# Engineering an antibody Fv against ribosomal protein bS20

The target is bS20, a protein of the small ribosomal subunit, here from Actinomycetes. The site is a helical surface where arginines and lysines lie beside nonpolar side chains.

Target sequence: MANIKSQKKRVLTNEKRRQRNQAIRSAVRTEIRKFREAVASGDKAAAEAQLRVASRAMDKAVTKGVFHRNNGANKKSKMANAFNKMS

Starting Fv: VH: QVQLQQSGPRLVRPSQTLSLTCAISGDSDDDDDYAWSWIRQSPSRGLEWLGRTDFDFPPDNYYAVSVKSRITVNPDTSRNQFTLQLNSVTPEDTALYYCARSDGYSLFGTNLDYWGQGTLVTVSS VL: QSALTQPASVSGSPGQSITISCTGTSSVVGPMYYVSWYQQHPDKAPKVLLYDASKRPSGVSSRFSGSKSGNTASLTISGLQAEDQADYHCSSVGGGLTTVFGGGTKLTVL

The prefixes H: and L: mark the binder's heavy and light chains, and target residues have no prefix. Numbering is sequential along each chain. All structures and binding outcomes are computed predictions, not measurements. Each candidate is built from the best design so far, called the reference, and compared with it.

## Candidate 1

The mutations are H:F57D, H:D60E and H:G104M. Initially, H:F57 rests against Q22, H:D60 forms salt bridges with R29, R33 and R36, and H:G104 makes a backbone hydrogen bond to K78. Together, the mutations improve predicted binding, and this candidate becomes the reference.

H:D57 and H:L107 gain backbone hydrogen bonds to Q22 and R36, respectively. These may offset lost salt bridges: H:D54 releases R29, while H:E60, like H:M104, only grazes the target.

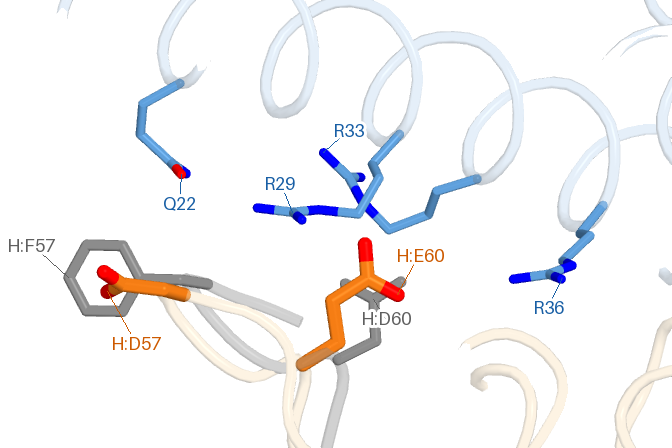
H:D60E and H:F57D near Q22, R29, R33 and R36, with old side chains gray, new ones orange and target residues blue. These views use one predicted model apiece and draw its polar contacts as dashes; the text goes by what most predictions agree on, which may be fewer bonds.

## Candidate 2

L:L97T replaces a CDR-L3 leucine lying against R36 and E37. The change sharply decreases predicted affinity, so the reference stands. No reliable pose emerges. The shorter, more polar threonine probably cannot cover the aliphatic stems of these charged residues.

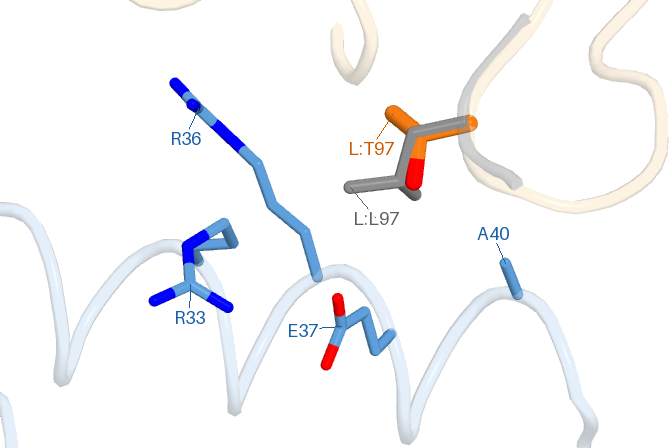
L:L97T overlaid on the reference pose, near R33, R36, E37 and A40.

## Candidate 3

This candidate combines H:D33S, H:D56E, H:M104W and L:L97N. H:D33 pairs with K75 and H:D56 with R25 and R29; H:M104 grazes R36 and K78, and L:L97 covers R36 and E37. Computed affinity goes down steeply, and the set is discarded. The binding mode is uncertain, but another polar replacement of L:L97 could suffice to explain the loss.

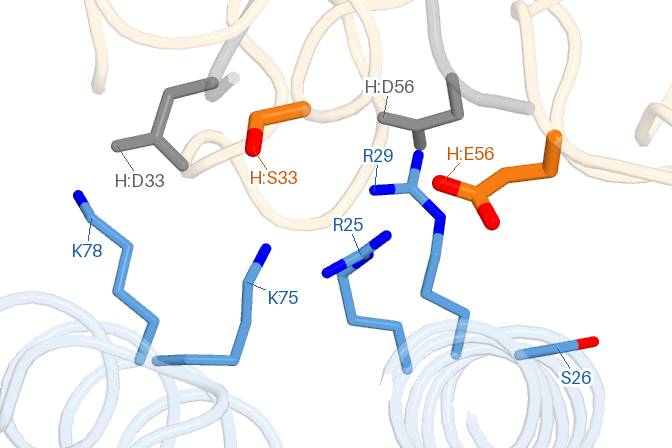
H:D56E and H:D33S with R25, R29, K75 and K78.

## Candidate 4

H:D30Q, H:D56Y, H:D57Y and L:L97W alter, respectively, a glancing contact with N71, salt bridges to R25 and R29, a backbone hydrogen bond to Q22, and packing against R36 and E37. The mutant is predicted to be strongly affinity-reducing and is set aside. It has no dependable pose. Removing acids beside a basic surface may hurt, as may tryptophan's bulk.

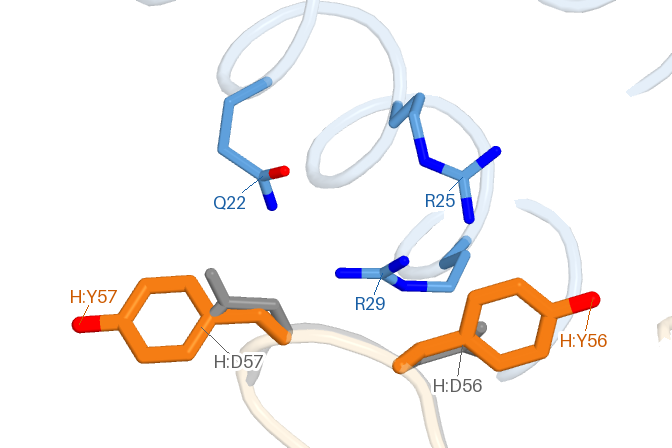
H:D56Y and H:D57Y superimposed on the reference pose, beside Q22, R25 and R29.

## Candidate 5

L:Y33I replaces a CDR-L1 tyrosine that leans on K85. The modelled strength of binding grows, and the mutation is carried forward.

The isoleucine makes no stable contact here. Elsewhere, H:P58 gains packing against Q22 and a backbone hydrogen bond to R29, H:L107 reaches F35, and H:D33 loses its K75 salt bridge. Removing the ring may let the heavy-chain loops settle differently.

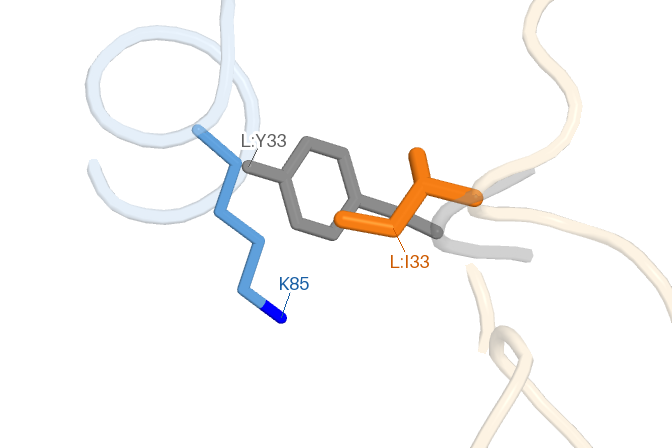
L:Y33I beside K85.

## Candidate 6

Here the mutations are H:F108M, L:G30F, L:Y34W and L:L97V. H:F108 in CDR-H3 covers R36, V39 and A40, and L:L97 covers R33, R36 and E37. L:G30 skims A40, while L:Y34 skims V39 and A82. The combination severely impairs predicted binding and is dropped. Its placement is unresolved; plausibly it weakens existing packing while crowding CDR-L1.

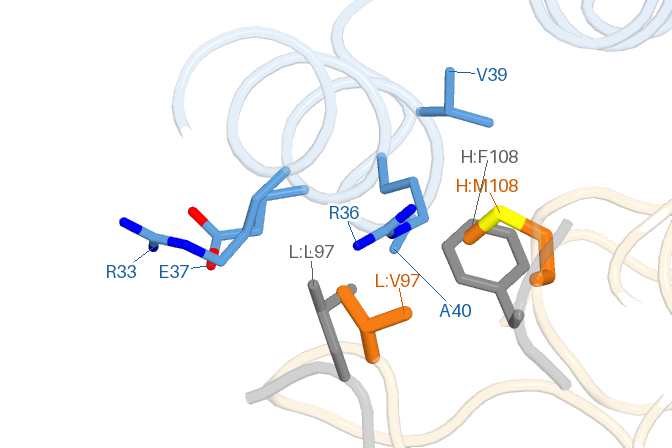
L:L97V and H:F108M with R33, R36, E37, V39 and A40.

## Candidate 7

H:E60D, H:Y105D and H:F108L come together. H:E60 lies against R29 and pairs with R33, H:Y105 brushes K78, and H:F108 covers R36, V39 and A40. The changes decrease expected affinity, so the reference stays.

H:D60 keeps the R33 bridge and H:D105 still brushes K78, but H:L108 misses V39. Hydrogen bonds from H:D32 to N71 and H:D57 to Q22 also disappear. These losses apparently outweigh a restored bridge from H:D33 to K75 and new packing of L:Y34 against V39.

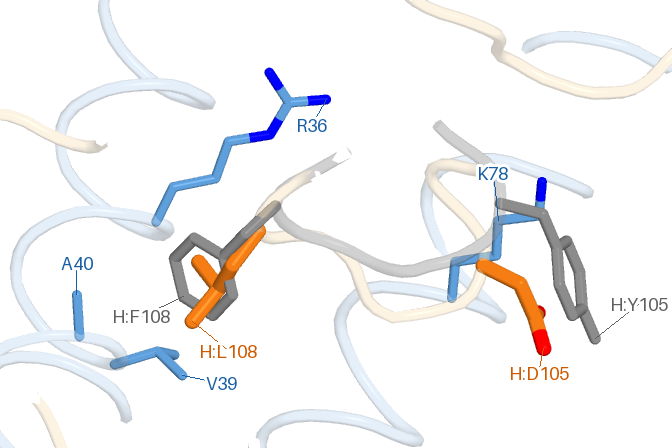
H:F108L and H:Y105D with R36, V39, A40 and K78.

## Candidate 8

This candidate carries H:D54Q, H:M104W and H:F108E. H:D54 has no consistent partner, H:M104 makes a backbone hydrogen bond to K78, and H:F108 sits on R36, V39 and A40. Predicted affinity goes far down, and nothing is kept. No trustworthy pose results, but glutamate probably suits nonpolar V39 and A40 poorly, even with R36 nearby.

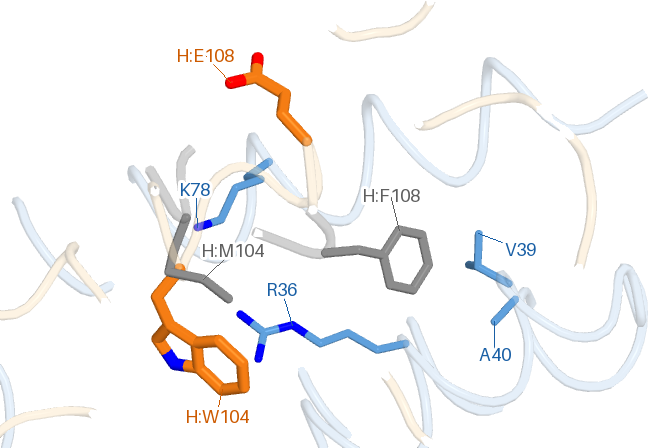
H:F108E and H:M104W placed on the reference pose, near R36, V39, A40 and K78.

## Candidate 9

H:D56R, H:E60Q, H:F108L and L:I33L replace the acids paired with R25, R29 and R33, the ring over R36, V39 and A40, and an isoleucine without stable contacts. The computed classification is strongly affinity-reducing, leaving the reference unchanged. The geometry is uncertain, although the target's arginines would likely repel H:R56.

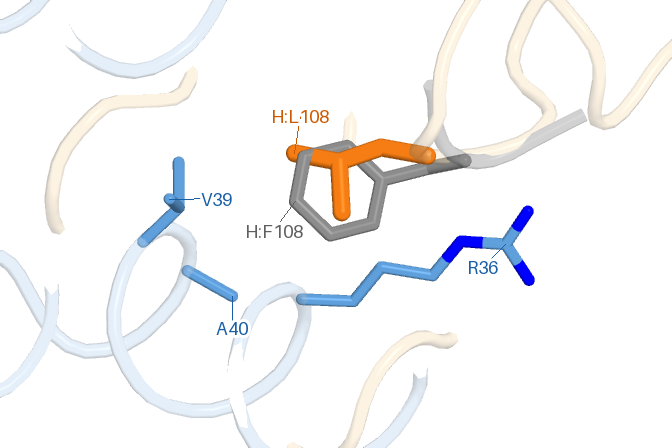
H:F108L with R36, V39 and A40.

## Candidate 10

H:D56Q, H:D57Q and H:P58L change the CDR-H2 stretch that meets Q22, R25 and R29, while L:P31W replaces a proline against A40. Predicted binding strength shrinks greatly, and the candidate is rejected. Without a reliable pose, lost negative charge and altered loop shapes remain only possible causes.

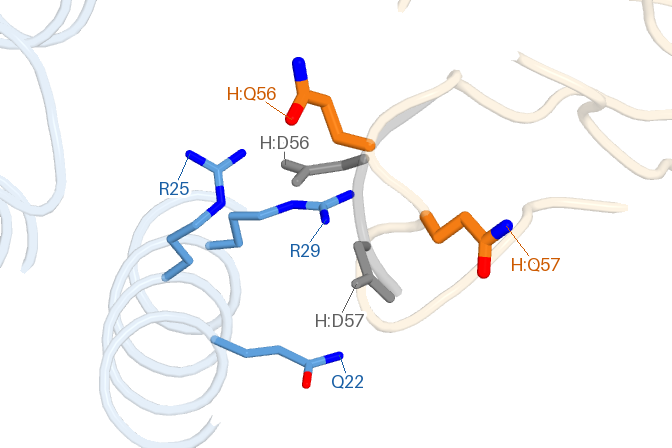
H:D56Q and H:D57Q overlaid on the reference pose, beside Q22, R25 and R29.

## Candidate 11

The mutations are H:M104E, H:L107I, H:F108Y and L:I33L. H:M104 hydrogen-bonds to K78, H:L107 and H:F108 together cover F35, R36, V39 and A40, and L:I33 lacks a steady partner. The set greatly impairs modelled binding and is not retained. No convincing pose is found. The nonpolar patch may be sensitive even to shifted branching or an added hydroxyl, though the new charge could also matter.

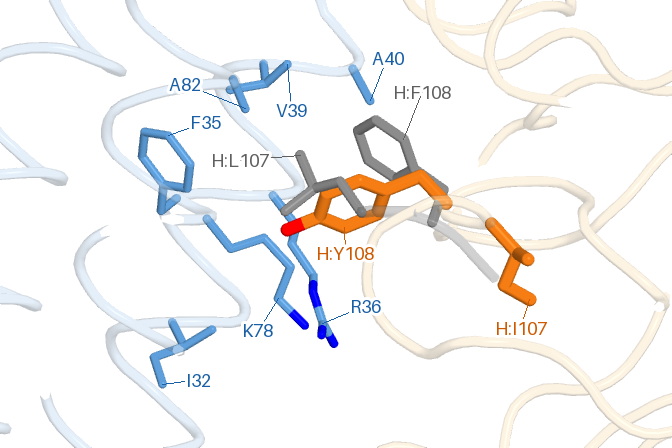
H:L107I and H:F108Y on the reference pose, near F35, R36, V39 and A40.

## Candidate 12

H:D32N, H:F108Y and L:Y34N affect, respectively, a hydrogen bond to N71, packing over R36, V39 and A40, and faint contacts with V39 and A82. The changes decrease predicted affinity drastically and are discarded. New contacts cannot be assigned. H:F108Y is again a suspect, but it is not tested alone.

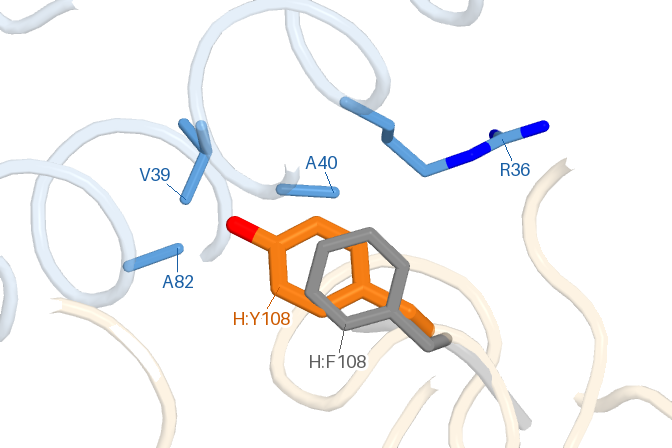
H:F108Y with R36, V39, A40 and A82.

## Candidate 13

H:D54G, H:D56S and H:D57F accompany H:L107K. H:D54 has no regular partner, H:D56 pairs with R25 and R29, H:D57 hydrogen-bonds to Q22, and H:L107 nestles against F35, R36 and V39. Expected affinity falls sharply, so the reference holds. The pose is unresolved, but removing acids and adding lysine probably disfavors this basic site.

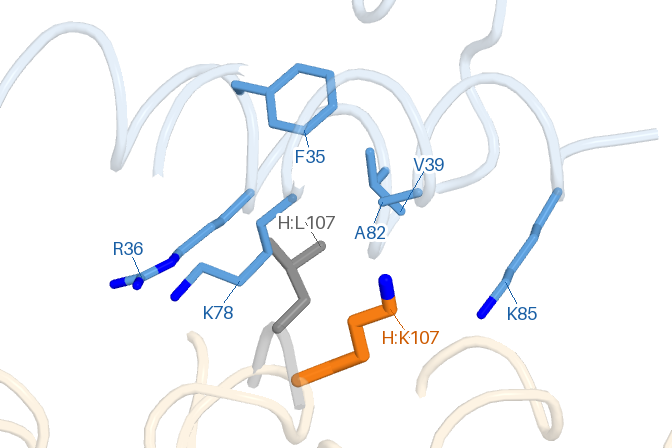
H:L107K superimposed on the reference pose, near F35, R36, V39 and K78.

## Candidate 14

This candidate combines H:D33W, H:D56N, L:G30A and L:L97A. H:D33 grazes K75 and K78, H:D56 bridges to R25 and R29, L:G30 skims A40, and L:L97 covers R33, R36 and E37. The mutant is modelled as strongly affinity-reducing and is dropped. It cannot be placed reliably, though truncating L:L97 plausibly removes important packing.

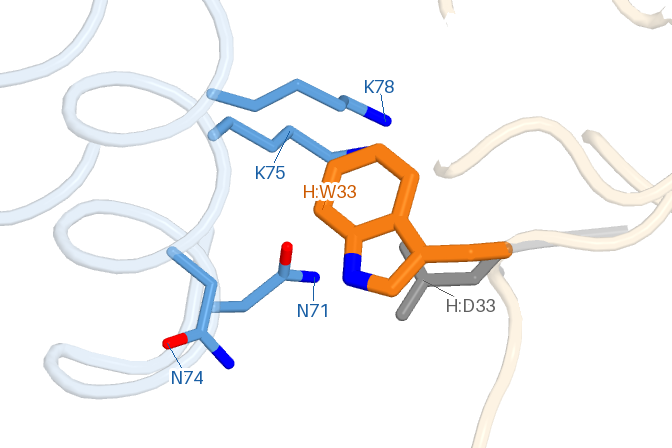
H:D33W with N71, N74, K75 and K78.

## Candidate 15

The mutations are H:D32E, H:D54E, L:P31N and L:V93L. H:D32 hydrogen-bonds to N71 and L:P31 rests on A40, whereas H:D54 and L:V93 make no lasting contact. Predicted binding strength grows, giving a new reference.

H:E32 forms a salt bridge with R29, and H:E54 with R36. L:L93 takes up packing against A40, while L:N31 only brushes V39. Longer side chains of unchanged character seem to reach new partners, although their contributions cannot be separated.

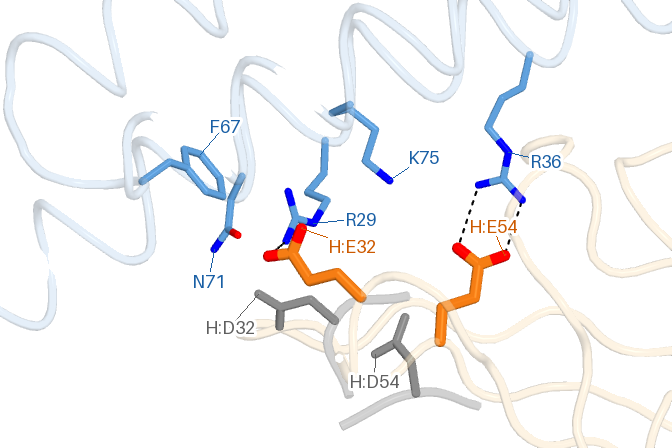
H:D32E and H:D54E with R29, R36 and N71.

## Candidate 16

H:D57E, H:Y105S, H:S106N and L:G95T are introduced. H:D57 hydrogen-bonds to Q22 and pairs with R25, while H:Y105 lies against K78 and hydrogen-bonds to N81. H:S106 skims A82, and L:G95 has no steady partner. The set improves computed binding and is kept.

None of the new residues makes more than glancing contact. L:V29 gains packing against A40, but H:E32 loses its R29 bridge and H:L107 its packing against R36. The contacts do not explain the gain.

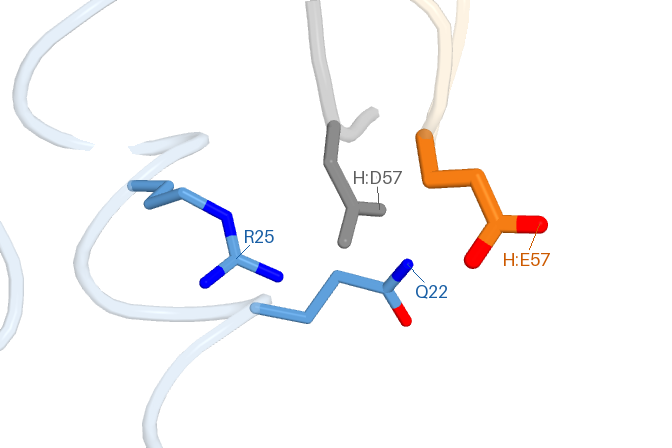
H:D57E beside Q22 and R25.

## What this target wants from a binder

Candidate 16 is the best design overall, with a confidently modelled interface and far better predicted binding than the start. It accumulates H:D32E, H:D54E, H:F57E, H:D60E, H:G104M, H:Y105S, H:S106N, L:P31N, L:Y33I, L:V93L and L:G95T.

Final Fv: VH: QVQLQQSGPRLVRPSQTLSLTCAISGDSDDDEDYAWSWIRQSPSRGLEWLGRTEFDEPPENYYAVSVKSRITVNPDTSRNQFTLQLNSVTPEDTALYYCARSDMSNLFGTNLDYWGQGTLVTVSS VL: QSALTQPASVSGSPGQSITISCTGTSSVVGNMIYVSWYQQHPDKAPKVLLYDASKRPSGVSSRFSGSKSGNTASLTISGLQAEDQADYHCSSLGTGLTTVFGGGTKLTVL

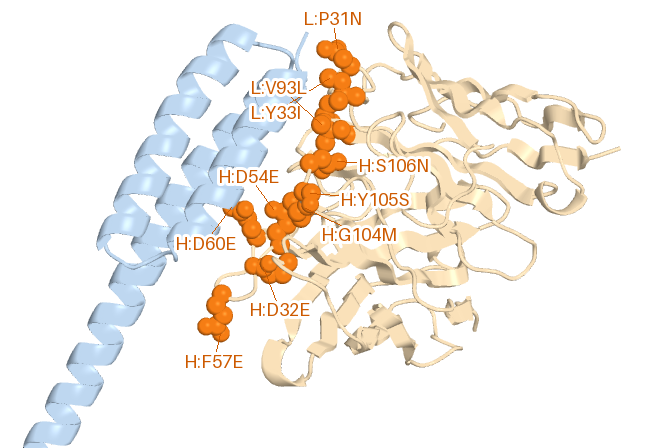
The final complex, with the target pale blue, the binder pale orange and side chains that differ from the start as orange spheres.

The predictions favor a hydrophobic center: H:L107 against F35, K78 and M79, H:F108 against R36 and V39, L:L97 against R36 and E37, and L:V29 and L:L93 against A40. Near K85, they prefer L:I33 to tyrosine.

Around this center, they favor acids that reach basic residues: H:D33 for K75 and K78, H:E54 for R36, H:E60 for R33, and L:D52 for K85.

They argue against stripping negative charge from CDR-H2 or replacing L:L97, H:L107 or H:F108, even conservatively. Every candidate that changes H:D56 also fares far worse, although it is not among the final design's main contacts. Of these cautions, only the one for L:L97 rests on an isolated mutation; the others are inferred from combinations.